# Nanobody design against a Myxococcus Immunity protein 30 domain-containing protein

Target sequence: MELRRELEFYSKLSTPSDVEAFSRVLGRMASSKDRKYIPVMLSYLDDNTEHGDLMKEIIGMSESFGADDYVSTVVDMTGTLQDRAWDWLEIIHYRIFNSDELTTVYKDALAGHAEEAAVRGYLKEFLNGNPEKREHVEFVLAD

Starting nanobody, numbered sequentially along the chain: DVQLVESGGGLVQPGGSLRLSCAASESIFGFLSKAWYRQGPGEQRELVAVIKGGGKLEYADSVKGRFTISRDNAKNMVYLLMSNLRPEDTAVYYCNRNGKGPWGQGTQVTVSS

A model of the two together, with the target as the first chain:
């Protein structure tokens, strides 16, 4: 709770010191290894930001968690991130589908998920934009 | 930040074709290069074509049916295929994510007999 409020406090990114403080709080969240921070960090992804380097940090720090924790959180949030963070979500999925291990974890996390239909719809749009990932995406979509 | 480098411009006759390329300096951020703009002599920069989320394509009315935007995320490339070029297409062409961040030098397209 303290780290979450501290991150929010700096999240306007109004000054260079805000940006630096935001980055330090992200680092503390990642170092904690508490999976509850993955959705907190990912919730700040934003296609309209001037701070692309911070978005890279969010993704990298989220990826530093265990595969099950990270990938299950991505599946949980894919529906809600589409409007605000489509570009970053596309990068997240592309990087997951660079790994057979993470792709398998994704398939397992999606099966029976409450938002399964919405995530399947997203993956079809992802495939349209990234046909080179057909094998991995079709593996996830197969029953 | 990611550097975007435009190329493929040149001098072409009316009715000709060119393919512009936009290369990103980092592979993870090649997906962020998704729009082409142009600026003619004495004009403001205008949006030409964009790839939106889900691969949805939008074009300025002046180029619909003649220009095609595409991307290759494996190569970190965005392209603009320009066909049936007209003198009014003469401009410096730029690629950019969403009109924000630093602009590159662009690539000059000149359509003239």
């Amino acid at each position: 709770m303290e780290l979450r409020r501290e991150l929010e406090f700096y999240s306007k990114l109004s000054t260079p010191s805000d940006v630096e403080a935001f980055s330090r709080v992200l680092g503390r969240m990642a170092s904690s290894k508490d999976r509850k921070y993955i959705p907190v960090m990912l919730s700040y992804l934003d296609d309209n930001t001037e701070h692309g380097d911070l978005m890279k940090e969010i993704i990298g720090m989220s990826e530093s968690f265990g595969a099950d924790d990270y990938v299950s959180t991505v599946v949980d949030m894919t529906g809600t991130l589409q409007d605000r963070a489509w570009d970053w979500l596309e990068i997240i999925h592309y990087r997951i589908f660079n790994s057979d291990e993470l792709t398998t974890v994704y398939k397992d996390a999606l099966a029976g998920h409450a938002e399964e239909a919405a995530v399947r719809g997203y993956l079809k749009e992802f495939l349209n934009g990234n046909p080179e990932k057909r094998e991995h995406v079709e593996f996830v979509l197969a029953d | 930040d990611v550097q975007l480098v435009e190329s493929g411009g040149g001098l072409v006759q009316p009715g000709g074709s060119l393919r512009l390329s936009c290369a990103a300096s980092e592979s993870i951020f090649g997906f962020l290069s998704k729009a082409w703009y142009r600026q003619g002599p004495g004009e403001q920069r205008e949006l030409v074509a964009v790839i939106k989320g889900g691969g949805k394509l939008e074009y300025a009315d002046s180029v619909k049916g003649r220009f095609t935007i595409s991307r290759d995320n494996a190569k970190n490339m965005v392209y603009l295929l320009m066909s049936n070029l007209r003198p009014e297409d003469t401009a410096v062409y730029y690629c950019n994510r969403n009109g924000k961040g630093p602009w590159g030098q662009g690539t000059q397209v000149t359509v003239s007999s």

All structures here were modelled, and every effect on binding is a prediction drawn from them rather than a measurement.

1. With p.Ile28Phe, the binder likely ranked above the starting sequence. The starting nanobody could not be placed reliably on the target, whereas Phe28, in CDR1, lay against target Lys56, Ile59, Ile91 and Arg95. The larger ring probably gave the loop an anchor on this helical surface of aliphatic side chains. The variant became the parent sequence.

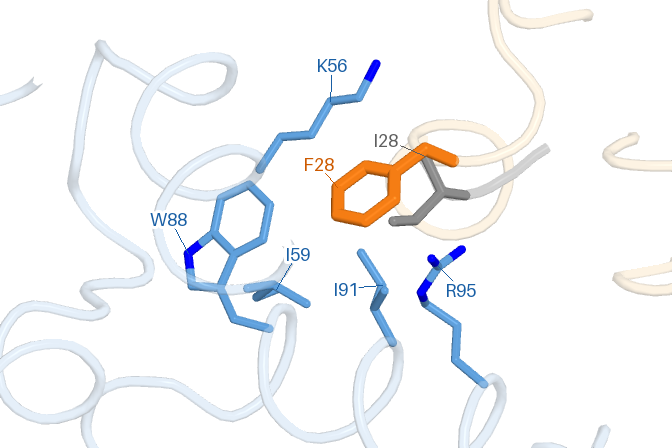
The p.Ile28Phe site, with the old side chain in gray, the new one in orange, and target Lys56, Ile59, Trp88, Ile91 and Arg95 in blue. The close-ups each come from a single predicted structure, whose polar contacts are dashed; the discussion ignores those that don't recur across predictions.

2. The p.Arg97Lys mutant was expected to bind less avidly than the parent sequence. In CDR3, Arg97 had formed a salt bridge with target Asp87 and a hydrogen bond to the backbone of target Asp47. Lysine kept the bridge and touched target Trp88 but lost the hydrogen bond, while binder Phe28 left target Ile59. Keeping the charge was apparently not enough.

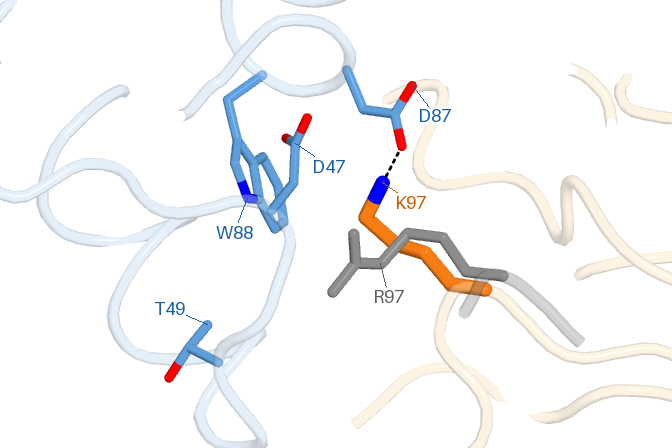
The p.Arg97Lys site with target Asp47, Thr49, Asp87 and Trp88.

3. Scoring p.Arg97Phe suggested much poorer binding. Phenylalanine could supply neither the salt bridge to target Asp87 nor a side-chain hydrogen bond to target Asp47. The complex no longer modelled reliably, so no new contacts could confirm the cause, and Arg97 stayed.

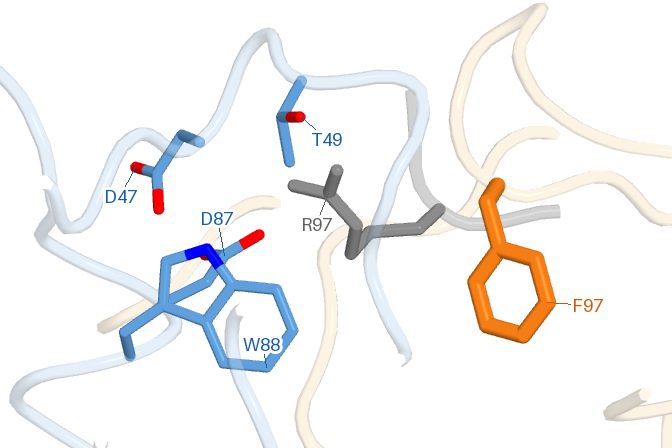
The p.Arg97Phe site with target Asp47, Thr49, Asp87 and Trp88.

4. With p.Leu32Met + p.Lys56His, the binder likely fell far below the parent sequence. Leu32 in CDR1 had rested against target Asp87, Trp88 and Ile91, while the binder's own Lys56, in CDR2, had made no lasting contact. The variant had no dependable binding geometry, and the loss could not be assigned to either mutation.

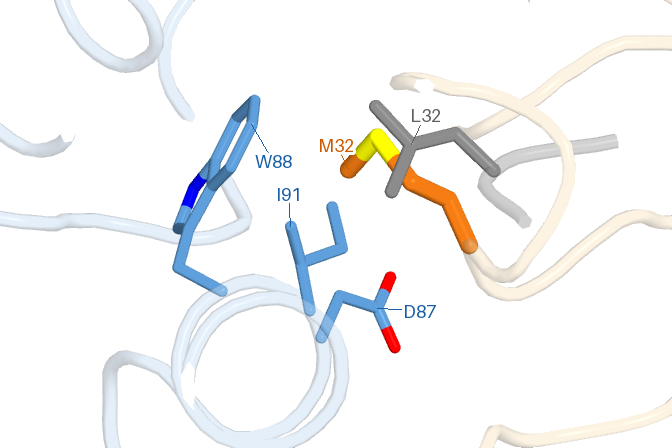
The p.Leu32Met site with target Asp87, Trp88 and Ile91.

5. The p.Gly53Asn + p.Gly55Glu mutant was predicted to bind far more avidly than the parent sequence. Both CDR2 glycines had only grazed the target. Asn53 now lay against target Trp86, and Glu55 against target Gly129, though near the like charge of target Glu90. Binder Asn73 and Ala74 also gained hydrogen bonds to target Gly129 and Glu132, respectively. The added side chains may have seated this edge of the nanobody better, and both were carried forward.

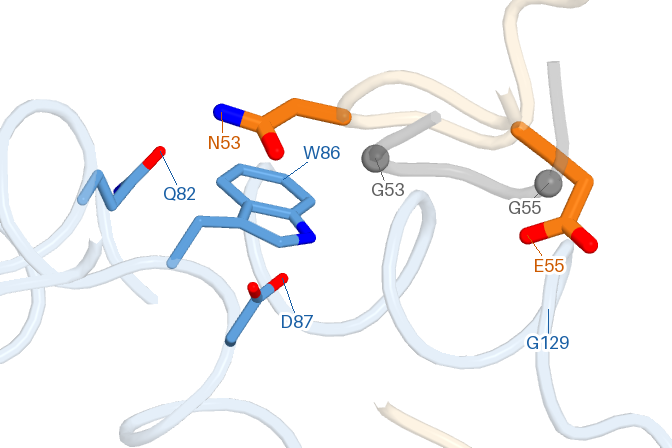
The p.Gly53Asn + p.Gly55Glu sites with target Gln82, Trp86, Asp87 and Gly129.

6. Scoring p.Glu26Asp + p.Phe29Arg pointed to poorer binding. In CDR1, Asp26 preserved the salt bridge to target Lys56. Arg29 exchanged the ring's contacts with target Gly52, Lys56 and Trp88 for a salt bridge to target Asp53. Lost packing was a plausible cause, but the mutations were not tested separately, and neither was kept.

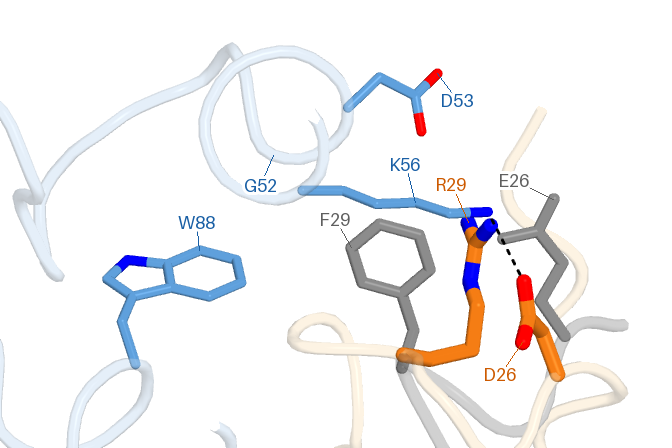
The p.Glu26Asp + p.Phe29Arg sites with target Gly52, Asp53, Lys56 and Trp88.

7. With p.Phe31Met, the binder likely ranked below the parent sequence. Methionine at this CDR1 position touched the same target residues as the ring had: Glu90, Ile91 and Tyr94. Binder Asn73, however, lost its hydrogen bond to target Gly129. A flexible chain may have fitted this helix face less snugly than phenylalanine.

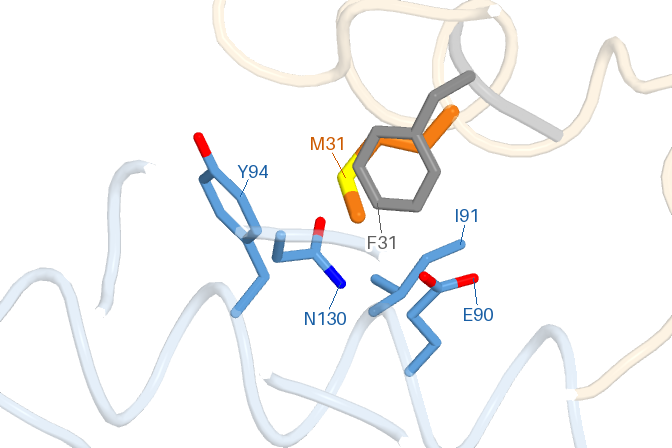
The p.Phe31Met site with target Glu90, Ile91, Tyr94 and Asn130.

8. The p.Asn98Lys mutant was expected to bind less avidly than the parent sequence. Asn98 in CDR3 had hydrogen-bonded to the backbone of target loop residues Asp47 and Thr49. Lysine instead paired with target Asp87, and binder Lys100 lost its bond to the backbone of target Asn48. The new salt bridge apparently did not repay the loosened hold on the loop.

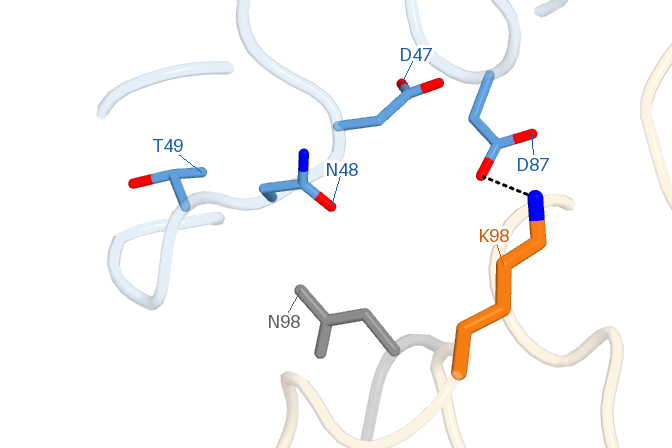
The p.Asn98Lys site with target Asp47, Asn48, Thr49 and Asp87.

9. Scoring p.Ser33Ile suggested better binding. Neither side chain at this CDR1 position made steady contact with the target, so the effect was probably indirect, perhaps through the shape of the loop. Binder Glu55 gained contact with target Asn128 and binder Lys100 bonded to the backbone of target Asp47, while binder Phe28, Phe29 and Leu32 each shed some packing. This variant became the parent sequence.

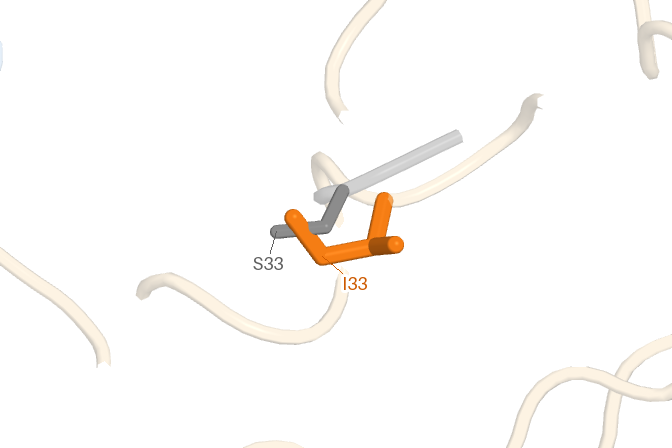
The p.Ser33Ile site, with no target residue close enough to be drawn.

10. With p.Glu55Leu, the binder likely dropped far below the parent sequence. Leucine kept the contacts with target Asn128 and Gly129 and removed the like-charge pairing with target Glu90, but binder Arg97 and Lys100 both lost their bonds to target Asp47. The local contacts did not explain the drop, and relieving an apparent repulsion brought no net benefit.

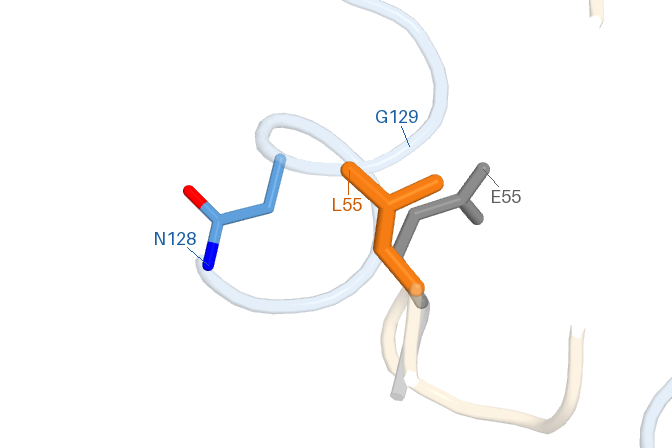
The p.Glu55Leu site with target Asn128 and Gly129.

11. The p.Phe31Tyr mutant was predicted to bind far less avidly than the parent sequence. Tyrosine still met target Ile91 and Tyr94 but lost target Glu90, and binder Lys100 let go of target Asp47. The added hydroxyl may have been hard to accommodate. Together with the methionine result, this implied a site closely matched to phenylalanine.

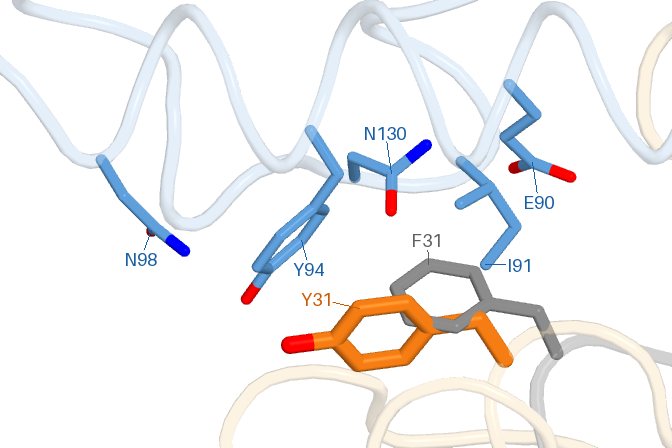
The p.Phe31Tyr site with target Glu90, Ile91, Tyr94, Asn98 and Asn130.

12. Scoring p.Leu32Glu indicated much poorer binding. Leucine had lain against target Asp87 and Trp88, whereas glutamate formed a salt bridge with target Lys56. Binder Phe28 also lost target Ile59, Trp88 and Ile91. A carboxylate probably suited neither the aromatic surface nor the nearby aspartate, and seemed to unsettle the hydrophobic core of the interface.

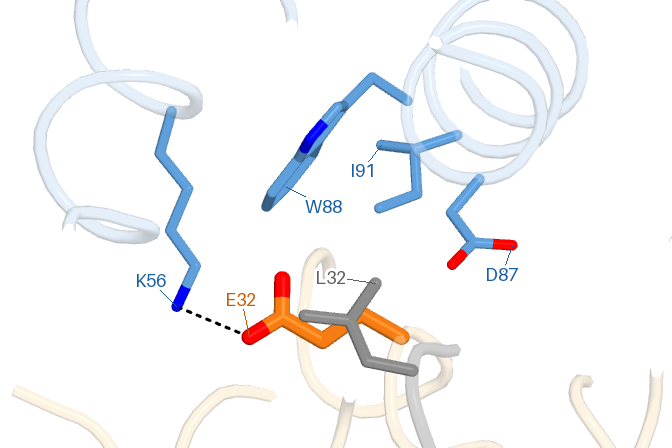
The p.Leu32Glu site with target Lys56, Asp87, Trp88 and Ile91.

13. With p.Glu55Ser, the binder likely ranked far below the parent sequence. Serine stayed against target Asn128, hydrogen-bonded to the backbone of target Gly129 and carried no charge to oppose target Glu90. These seemingly favorable contacts left the result unexplained. A small polar residue had replaced glutamate no more successfully than a hydrophobic one.

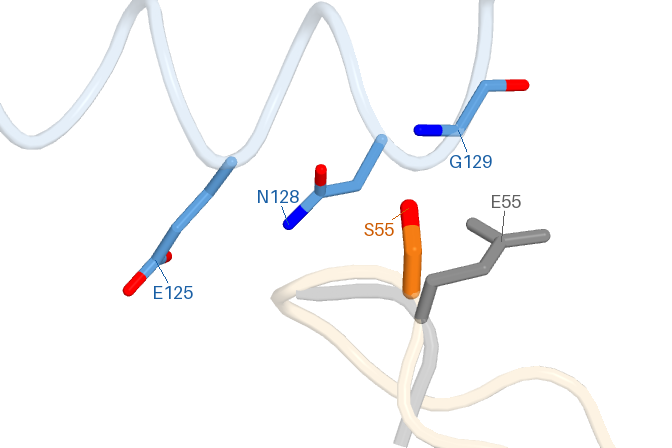
The p.Glu55Ser site with target Glu125, Asn128 and Gly129.

14. The p.Phe29Lys + p.Gly54Leu mutant was expected to bind far less avidly than the parent sequence. Lys29 gave up the ring's contacts with target Gly52 and Lys56 and found no steady partner. In CDR2, Leu54 pressed against target Trp86 and Glu125, which glycine had only brushed, while binder Glu55 lost target Asn128. Either the missing ring or the extra bulk could have been responsible.

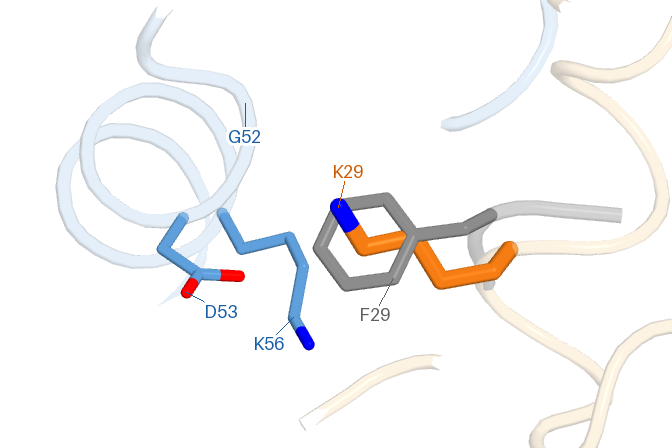
The p.Phe29Lys site with target Gly52, Asp53 and Lys56.

15. Scoring p.Asn53Ser suggested much poorer binding. Both side chains touched target Trp86, and no contacts changed elsewhere, so the contacts offered no explanation. The larger amide may have covered the indole better or supported the conformation of CDR2.

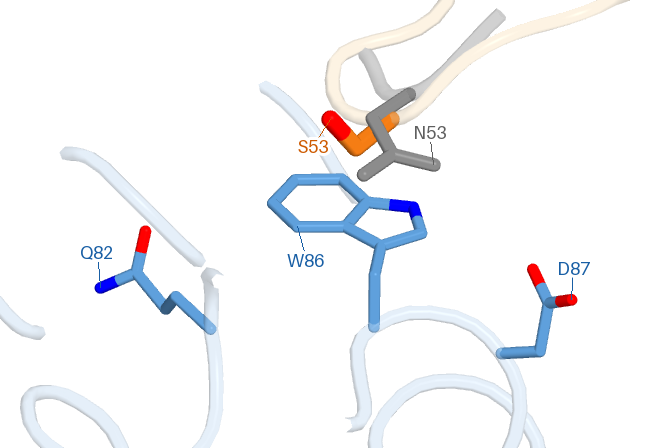
The p.Asn53Ser site with target Gln82, Trp86 and Asp87.

16. With p.Glu55Gly, the binder likely ranked below the parent sequence. Restoring glycine removed the contact with target Asn128 and left only a glancing one with target Gly129. Because Asn53 remained, this reversion indicated that Glu55 contributed in its own right. Glycine cost less than leucine or serine, so side-chain size alone could not account for the preference.

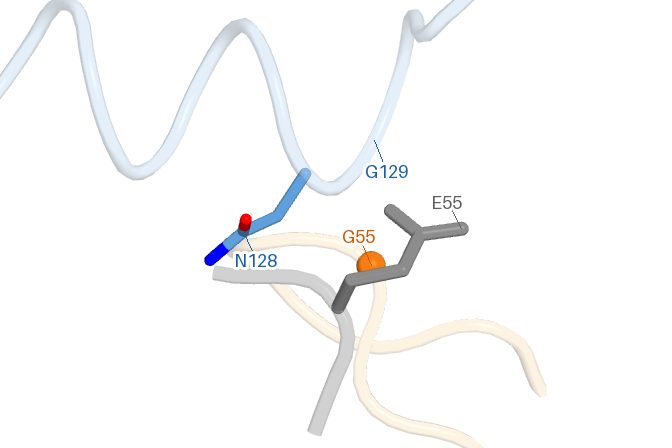
The p.Glu55Gly site with target Asn128 and Gly129.

17. The p.Arg97Trp mutant was predicted to bind about as well as the parent sequence. Tryptophan made no steady target contact, and the bonds from binder positions 97 and 100 to the backbone of target Asp47 disappeared. Arg97 no longer bridged to target Asp87 in this parent, which may explain why it was more dispensable than in variants 2 and 3. The mutation was not adopted.

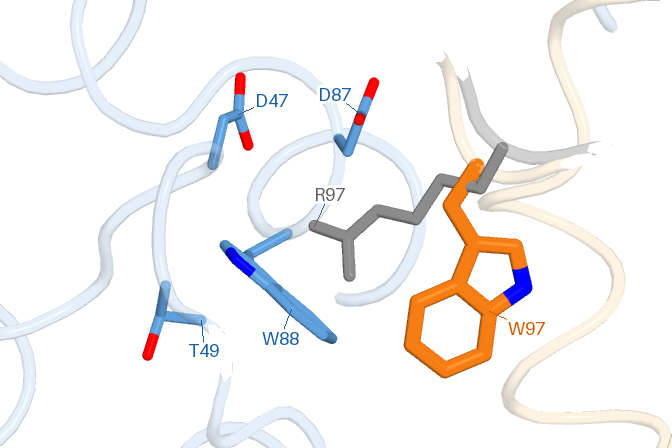
The p.Arg97Trp site with target Asp47, Thr49, Asp87 and Trp88.

The best design was variant 9, carrying p.Ile28Phe + p.Ser33Ile + p.Gly53Asn + p.Gly55Glu. It was predicted to bind far better than the starting nanobody, and its interface was modelled with confidence.

Final sequence: DVQLVESGGGLVQPGGSLRLSCAASESFFGFLIKAWYRQGPGEQRELVAVIKNGEKLEYADSVKGRFTISRDNAKNMVYLLMSNLRPEDTAVYYCNRNGKGPWGQGTQVTVSS

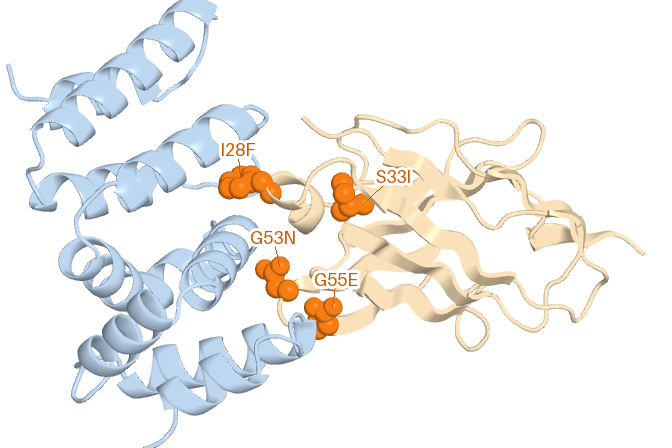
The whole final complex, with the target in pale blue, the binder in pale orange, and side chains that differ from the start as orange spheres.

The predictions favored a hydrophobic CDR1 laid across the target's helices: Phe28 against target Ile59, Trp88 and Ile91, Phe31 against target Glu90, Ile91 and Tyr94, and Leu32 against target Asp87 and Trp88. Phe29 also appeared worth keeping, although it was only replaced alongside other mutations. Ile33 helped without touching the target. In CDR2, the models preferred Asn53 against target Trp86 and Glu55 against target Asn128 and Gly129, despite the nearby negative charge.

Polar contacts surrounded this core. Binder Glu26 paired with target Lys56, binder Lys34 with target Asp87 and Glu90, and binder Arg71 with target Glu90, though none was tested alone. In CDR3, the predictions favored Asn98 over lysine, while the need for Arg97 seemed to depend on the background.

The changes to avoid, on these predictions, were methionine or tyrosine at binder position 31, glutamate at 32, serine at 53, and leucine, serine or glycine at 55. More generally, variants that traded packing or backbone hydrogen bonds for a new salt bridge were predicted to bind less well.